Student: What is the target, and where does the binder sit on it?

Tutor: It is a DUF3572 domain-containing protein from Kaustia mangrovi. The binder, a nanobody, is modelled against a helical surface that mixes hydrophobic side chains with polar and charged ones. Every structure and outcome here is computed, with nothing measured in a lab.

Student: Here is the target sequence: MRKTTAMTAESAEILALRALQFLASDPERLGRFLAATGTGPEDLKARAGDPTFLGSVLDHLLQDESLIFLFAETENISPATPEAARRMLPGGLPLAEG

And here is the starting nanobody: QVQLVESGGGLVQPGRSLRLSCAASGYTVANKFVAWYRQAPGKQRELVASILILDITRYADSVKGRFTISRDNGKNTVYLQMNSLKPEDTAVYYCNVDNSPYWGQGTQVTVSS

Numbering runs sequentially along each chain, with no antibody scheme. How do the two meet?

Tutor: In the binder's CDR1, Phe33 lies against target Leu17, Arg18 and Gln21. In CDR2, Leu52, Ile53 and Ile56 cover a patch including target Leu20, Ala24 and Leu44. Binder Arg58 and Asp98 form salt bridges with target Glu13 and Arg18 respectively, and framework Leu47 meets target Glu10 and Ile14.

Student: Is Pro101→Asp in the binder affinity-enhancing, affinity-reducing or neutral?

Tutor: It is predicted to be strongly affinity-reducing. This CDR3 proline has no stable target contact, while aspartate rests against target Met1. That contact does not explain so large a loss, though the added charge may be unwelcome. The starting design remains our baseline.

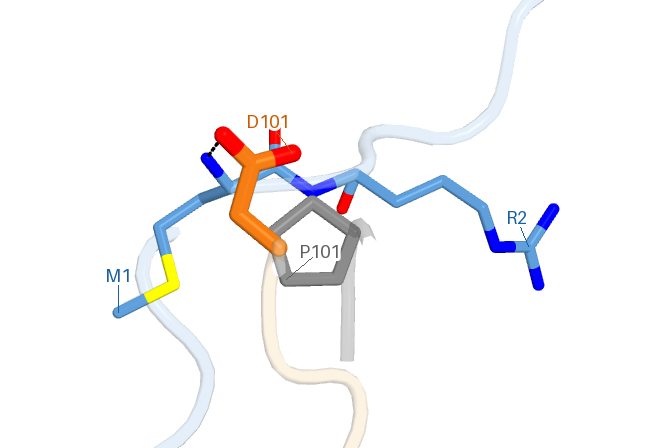
Pro101→Asp is shown near target Met1 and Arg2, with the old side chain gray, the new one orange and target residues blue. These views use one predicted model apiece and draw its polar contacts as dashes; only those that persist from model to model count as bonds in the text.

Student: Should Arg58→Ser be considered a gain-of-binding mutant?

Tutor: No, predicted binding is about the same, so the baseline stays. In CDR2, Arg58 pairs with target Glu13, touches Leu17, Gly49 and Leu54, and hydrogen-bonds to the Gly49 backbone. Serine keeps only the Leu17 contact, but binder Lys64 picks up a bond to that backbone, which may compensate.

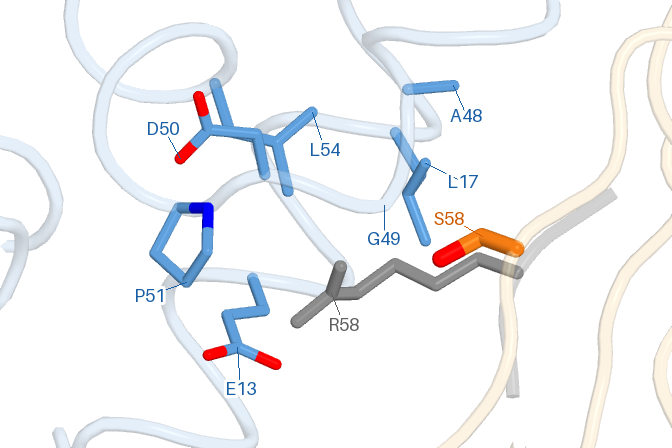
Arg58→Ser is shown with target Glu13, Leu17, Gly49 and Leu54.

Student: Would Ile56→Val be an affinity-maturing change?

Tutor: No, it sharply erodes predicted affinity. Ile56 in CDR2 nestles against target Leu20, Leu44 and Lys45, and the mutant cannot be placed reliably. Valine is one carbon shorter, so it may fail to reach across this patch.

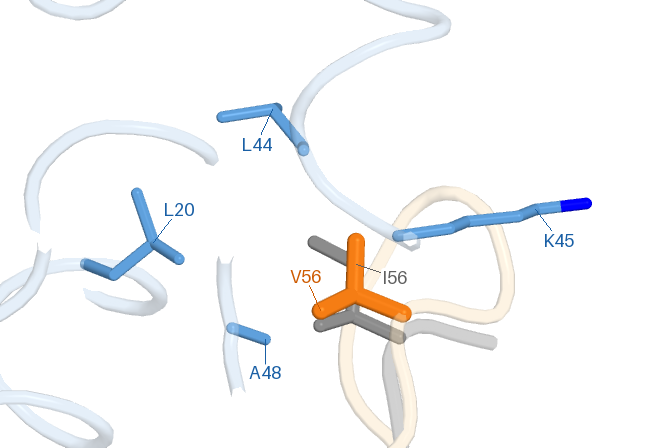
Ile56→Val is shown with target Leu20, Leu44, Lys45 and Ala48.

Student: How would you classify Val29→Ile together with Ile56→Leu?

Tutor: As affinity-enhancing in the prediction, and both mutations enter the baseline. Position 29 in CDR1 has no lasting target contact with either side chain. Leu56 meets target Leu20, Leu44 and Lys45, just as isoleucine does. Its different branching may fit better, or Ile29 may support its loop, but the contacts do not settle which mutation helps.

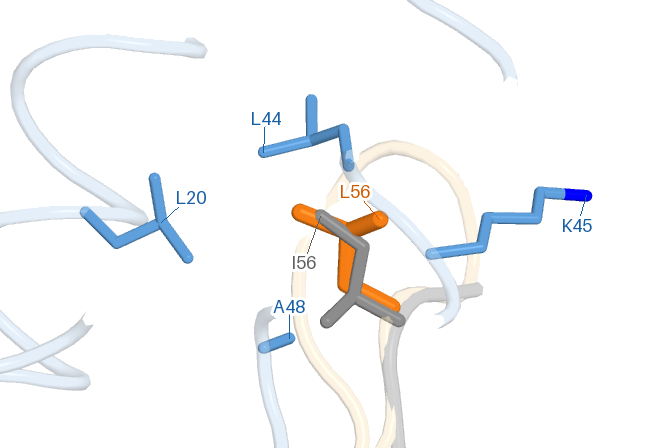
Ile56→Leu is shown with target Leu20, Leu44, Lys45 and Ala48.

Student: Does Asp55→Gly count as a gain of binding?

Tutor: No, it is predicted to lose binding heavily. Asp55 has no persistent target contact, yet the mutant has no dependable docked arrangement. Glycine may make CDR2 too flexible to present the neighbouring hydrophobic side chains.

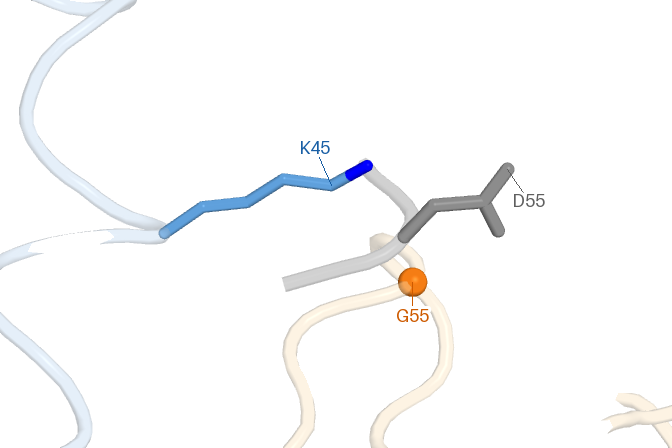
Asp55→Gly is shown near target Lys45.

Student: Would Phe33→Lys with Leu56→Ser mature affinity?

Tutor: No, computed affinity falls steeply. In the baseline, Phe33 covers target Leu17, Arg18 and Gln21, and Leu56 covers target Leu20, Leu44 and Lys45. The mutant's placement is uncertain. Lysine would bring positive charge near Arg18, and serine would remove hydrophobic bulk, so either could be responsible.

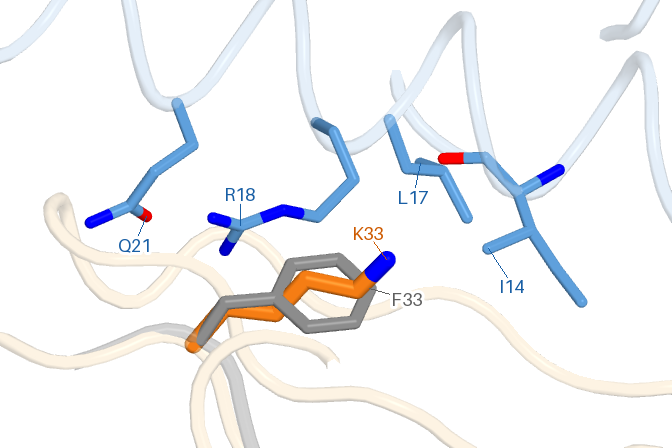
Phe33→Lys is laid onto the earlier design's pose beside target Ile14, Leu17, Arg18 and Gln21.

Student: Which class does binder Leu54→Phe fall into?

Tutor: Affinity-reducing, by prediction. This CDR2 leucine only grazes target Ala24, Leu30 and Leu44. Phenylalanine presses on target Leu44 and Lys45, and the binder shifts. Binder Leu56 gains target Ala48, while binder Phe33 trades its packing on Leu17 and Gln21 for contact with Ile14 and a backbone hydrogen bond to Gln21. Binder Asn31 loses its own bond to Gln21. The larger ring seems to gain local contact at the expense of the overall fit.

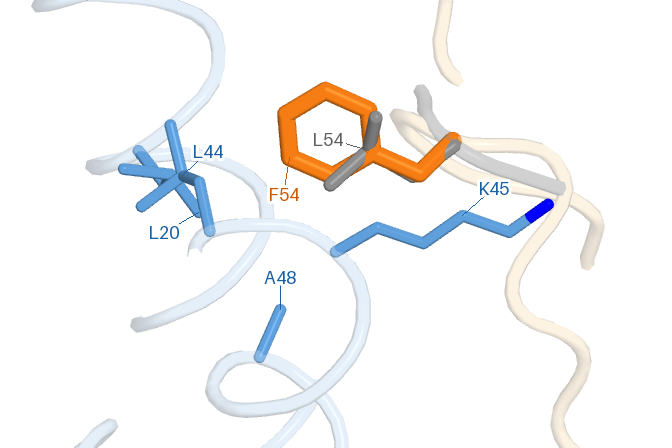
Leu54→Phe is shown with target Leu20, Leu44, Lys45 and Ala48, the old binder laid onto the new pose.

Student: Is Phe33→Tyr with Asp98→Arg a gain-of-binding mutant?

Tutor: No, a large loss of binding is predicted, with no trustworthy model of the complex. Phe33 and CDR3's Asp98 both engage target Arg18, by packing and a salt bridge respectively. Reversing the charge could repel Arg18, and tyrosine's hydroxyl could crowd the site, but their effects cannot be separated.

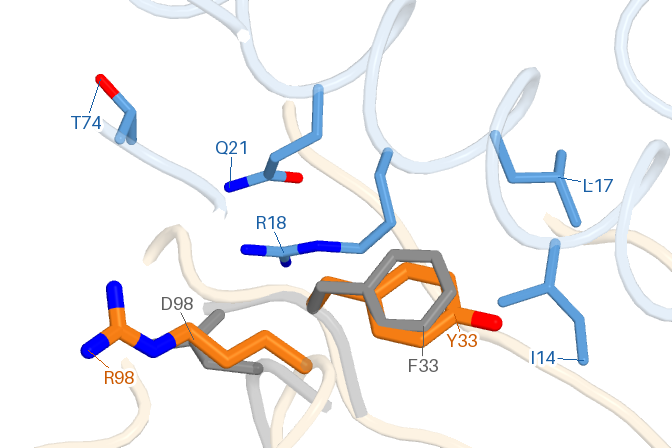
Phe33→Tyr and Asp98→Arg are laid onto the earlier design's pose near target Ile14, Leu17, Arg18 and Gln21.

Student: Would Asn31→Asp be considered affinity-maturing?

Tutor: No, predicted affinity stays flat, and Asn31 is retained. Both residues make a backbone hydrogen bond from CDR1 to target Gln21, which probably depends little on the side chain.

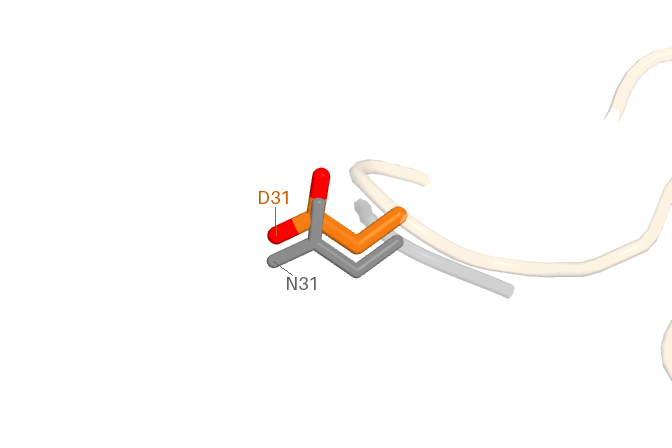
Asn31→Asp is shown with no target residue close enough to draw.

Student: How does Ile53→Leu with Asn99→Gln classify?

Tutor: As strongly affinity-reducing in the prediction. Ile53 lies against target Gln21, Ala24 and Ser25 and makes a backbone hydrogen bond to Gln21, while Asn99 in CDR3 bonds to target Arg2. The mutant has no convincing placement. Altered branching at 53 or extra length at 99 could each spoil a close fit.

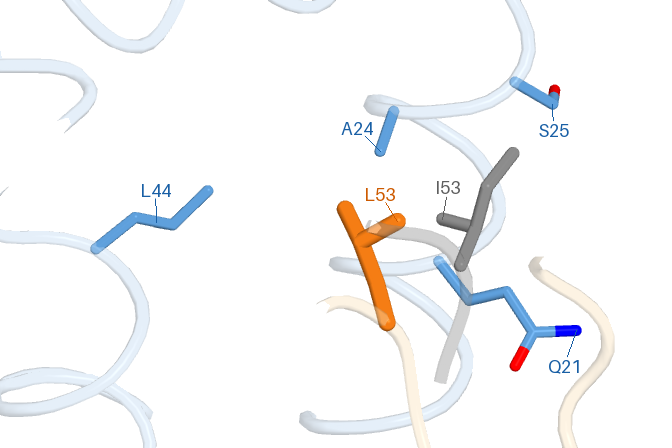
Ile53→Leu is shown with target Gln21, Ala24, Ser25 and Leu44.

Student: Should Lys32→Thr be called a gain of binding?

Tutor: No, it is expected to lose a great deal of binding. Lys32 in CDR1 only brushes target Gln21, and the mutant's position is unresolved, so contacts offer little explanation. A short, beta-branched residue might distort the loop beside binder Phe33.

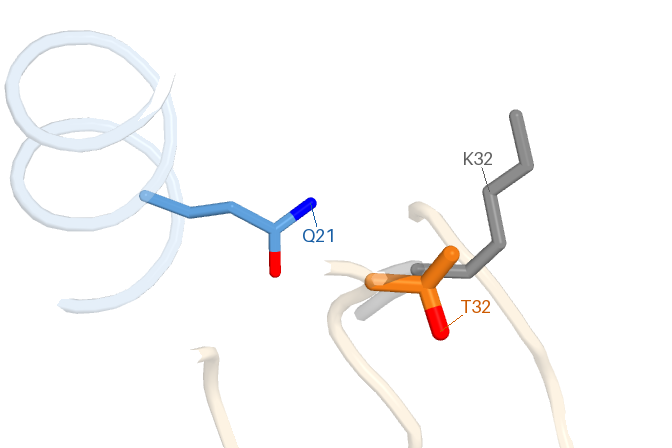
Lys32→Thr is shown near target Gln21.

Student: Does Leu52→Pro with Arg58→Glu mature affinity?

Tutor: No, it severely erodes modelled affinity and leaves no reliable pose. In the baseline, Leu52 touches target Leu17, Leu20 and Gln21, and Arg58 pairs with target Glu13. Proline could bend CDR2, and glutamate could repel Glu13. Neither can be blamed alone.

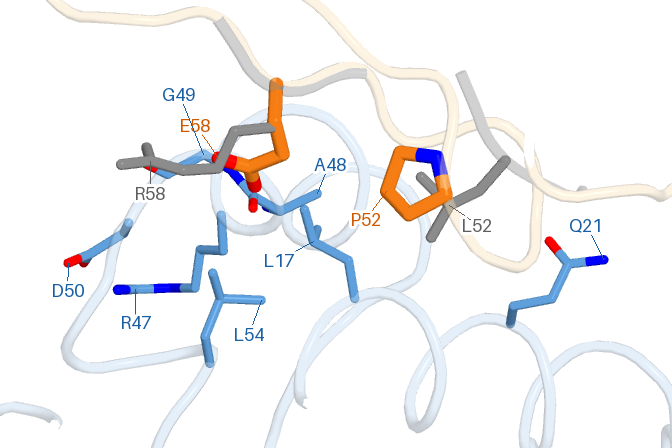
Leu52→Pro and Arg58→Glu are laid onto the earlier design's pose near target Leu17, Gln21, Gly49 and Leu54.

Student: Is Arg58→Tyr enhancing, reducing or neutral?

Tutor: It is predicted to be affinity-enhancing, and it joins the baseline. Tyrosine replaces the salt bridge to target Glu13 with a hydrogen bond and gives up the bond to the Gly49 backbone. It keeps the packing on target Leu17 and Gly49 and extends it to Glu13 and Leu54. Since serine here is roughly neutral, the positive charge seems dispensable, and the gain plausibly comes from a broad ring with a polar tip.

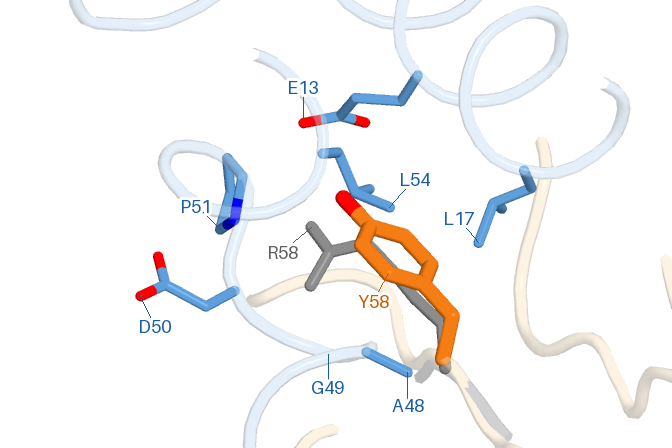
Arg58→Tyr is shown with target Glu13, Leu17, Gly49 and Leu54.

Student: Is Asn99→Trp a gain-of-binding mutation?

Tutor: No, predicted binding drops sharply. In this baseline Asn99 rests against target Arg18, and the mutant cannot be docked with confidence. The bulky indole may crowd the spot where binder Asp98 meets that arginine.

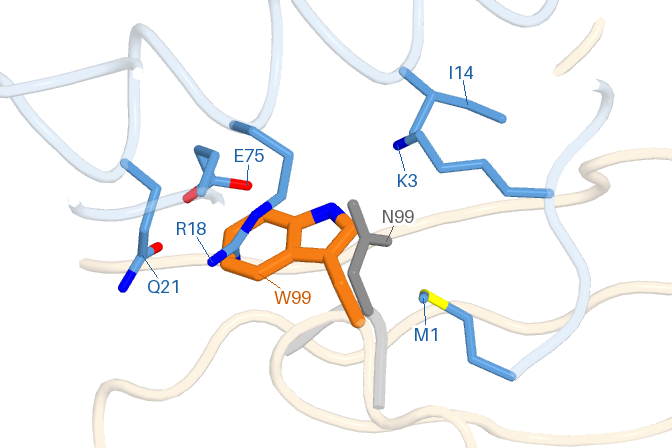
Asn99→Trp is laid onto the earlier design's pose near target Ile14, Arg18, Gln21 and Glu75.

Student: Would Asn31→Gln with Tyr102→Leu be affinity-maturing?

Tutor: No, computed affinity hardly moves, and neither is kept. Gln31 preserves the backbone hydrogen bond to target Gln21, as aspartate does. Position 102 in CDR3 makes no consistent target contact before or after.

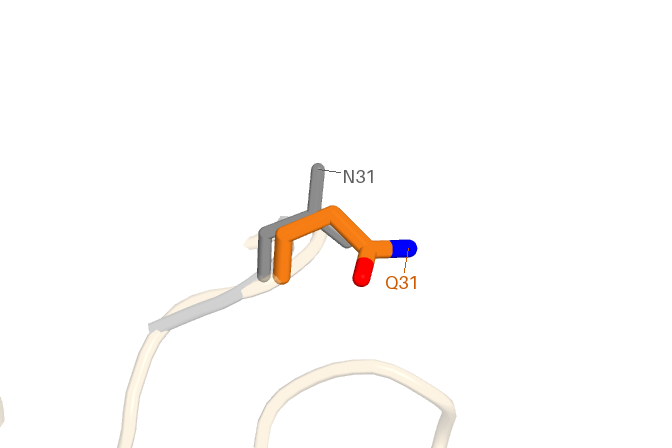
Asn31→Gln is shown with no target residue near enough to draw.

Student: How would you classify Pro101→Gly?

Tutor: Neutral for predicted affinity, so proline stays. Neither residue holds a target contact. This suggests that the loss with aspartate, on an earlier baseline, reflects what aspartate adds more than the removal of proline's rigidity.

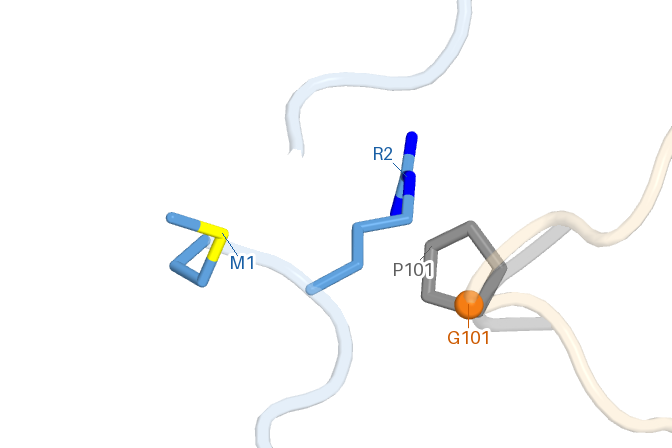
Pro101→Gly is shown near target Met1 and Arg2.

Student: Should Ser50→Val be considered a gain-of-binding mutant?

Tutor: Yes, it gains predicted binding and becomes the baseline. Ser50 in CDR2 scarcely reaches target Leu17, whereas valine packs against it, and binder Leu52 gives up its own Leu17 contact. A small nonpolar side chain probably suits that leucine better than a hydroxyl does.

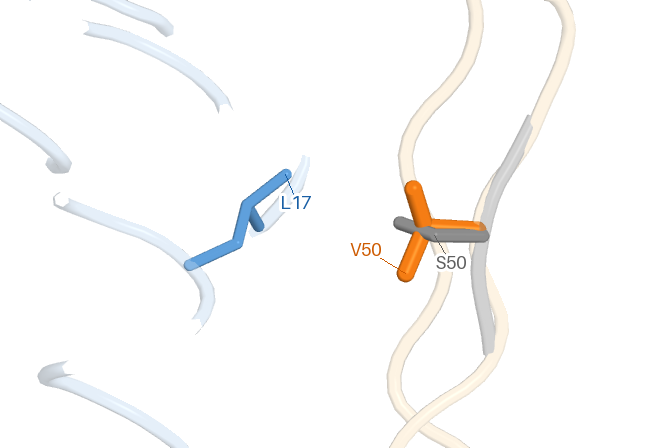
Ser50→Val is shown with target Leu17.

Student: Would Lys32→Arg mature affinity?

Tutor: No, expected affinity stays level, and lysine remains. Both only skim target Gln21. Set beside the threonine result, this suggests that length or positive charge matters here, perhaps for the loop's shape.

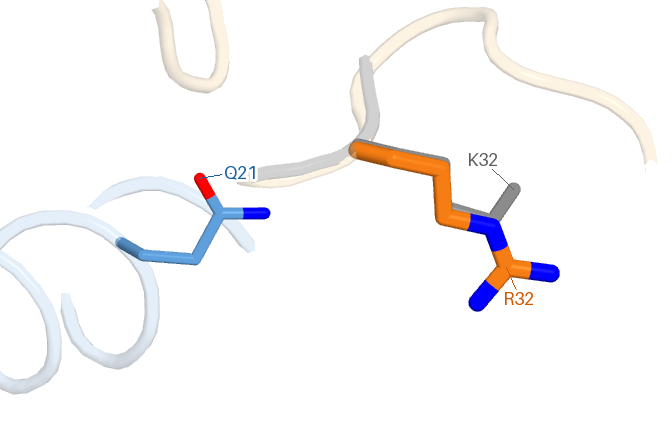
Lys32→Arg is shown near target Gln21.

Student: Which design comes out best overall?

Tutor: The one carrying Val29→Ile, Ser50→Val, Ile56→Leu and Arg58→Tyr. It is predicted to bind far better than the start, with a confidently modelled interface. Its sequence is: QVQLVESGGGLVQPGRSLRLSCAASGYTIANKFVAWYRQAPGKQRELVAVILILDLTYYADSVKGRFTISRDNGKNTVYLQMNSLKPEDTAVYYCNVDNSPYWGQGTQVTVSS

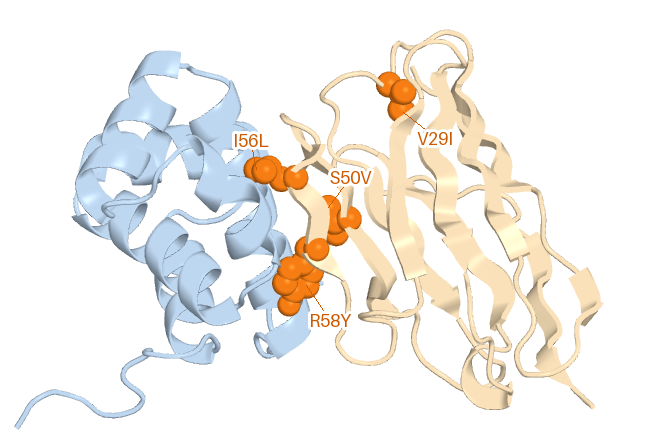
The final complex shows the target in pale blue and the binder in pale orange, with side chains that differ from the start as orange spheres.

Student: What does this target want from a binder?

Tutor: The predictions favor a closely fitted, largely hydrophobic CDR2. That means small, nonpolar Val50 on target Leu17, Leu52 on target Leu20 and Gln21, Ile53 by target Ala24 and Ser25, and Leu56 across target Leu20, Leu44, Lys45 and Ala48. At binder position 58 they favor tyrosine, which packs broadly while hydrogen-bonding to target Glu13.

Around that core, the favored design keeps aromatic Phe33 over target Leu17, Arg18 and Gln21, acidic Asp98 opposite Arg18, and framework Tyr37 and Leu47 on target Ile14. Binder positions 31 and 53 make backbone hydrogen bonds to target Gln21, with some freedom of side chain at 31.

In the binder, the predictions argue against shortening position 56, an aromatic ring at 54 or 99, glycine at 55, threonine at 32 and aspartate at 101. The substitutions at 33, 52, 53 and 98, and glutamate at 58, also look risky, though they appear only in pairs. Even residues that hardly meet the target deserve care, since changing them can cost much predicted binding.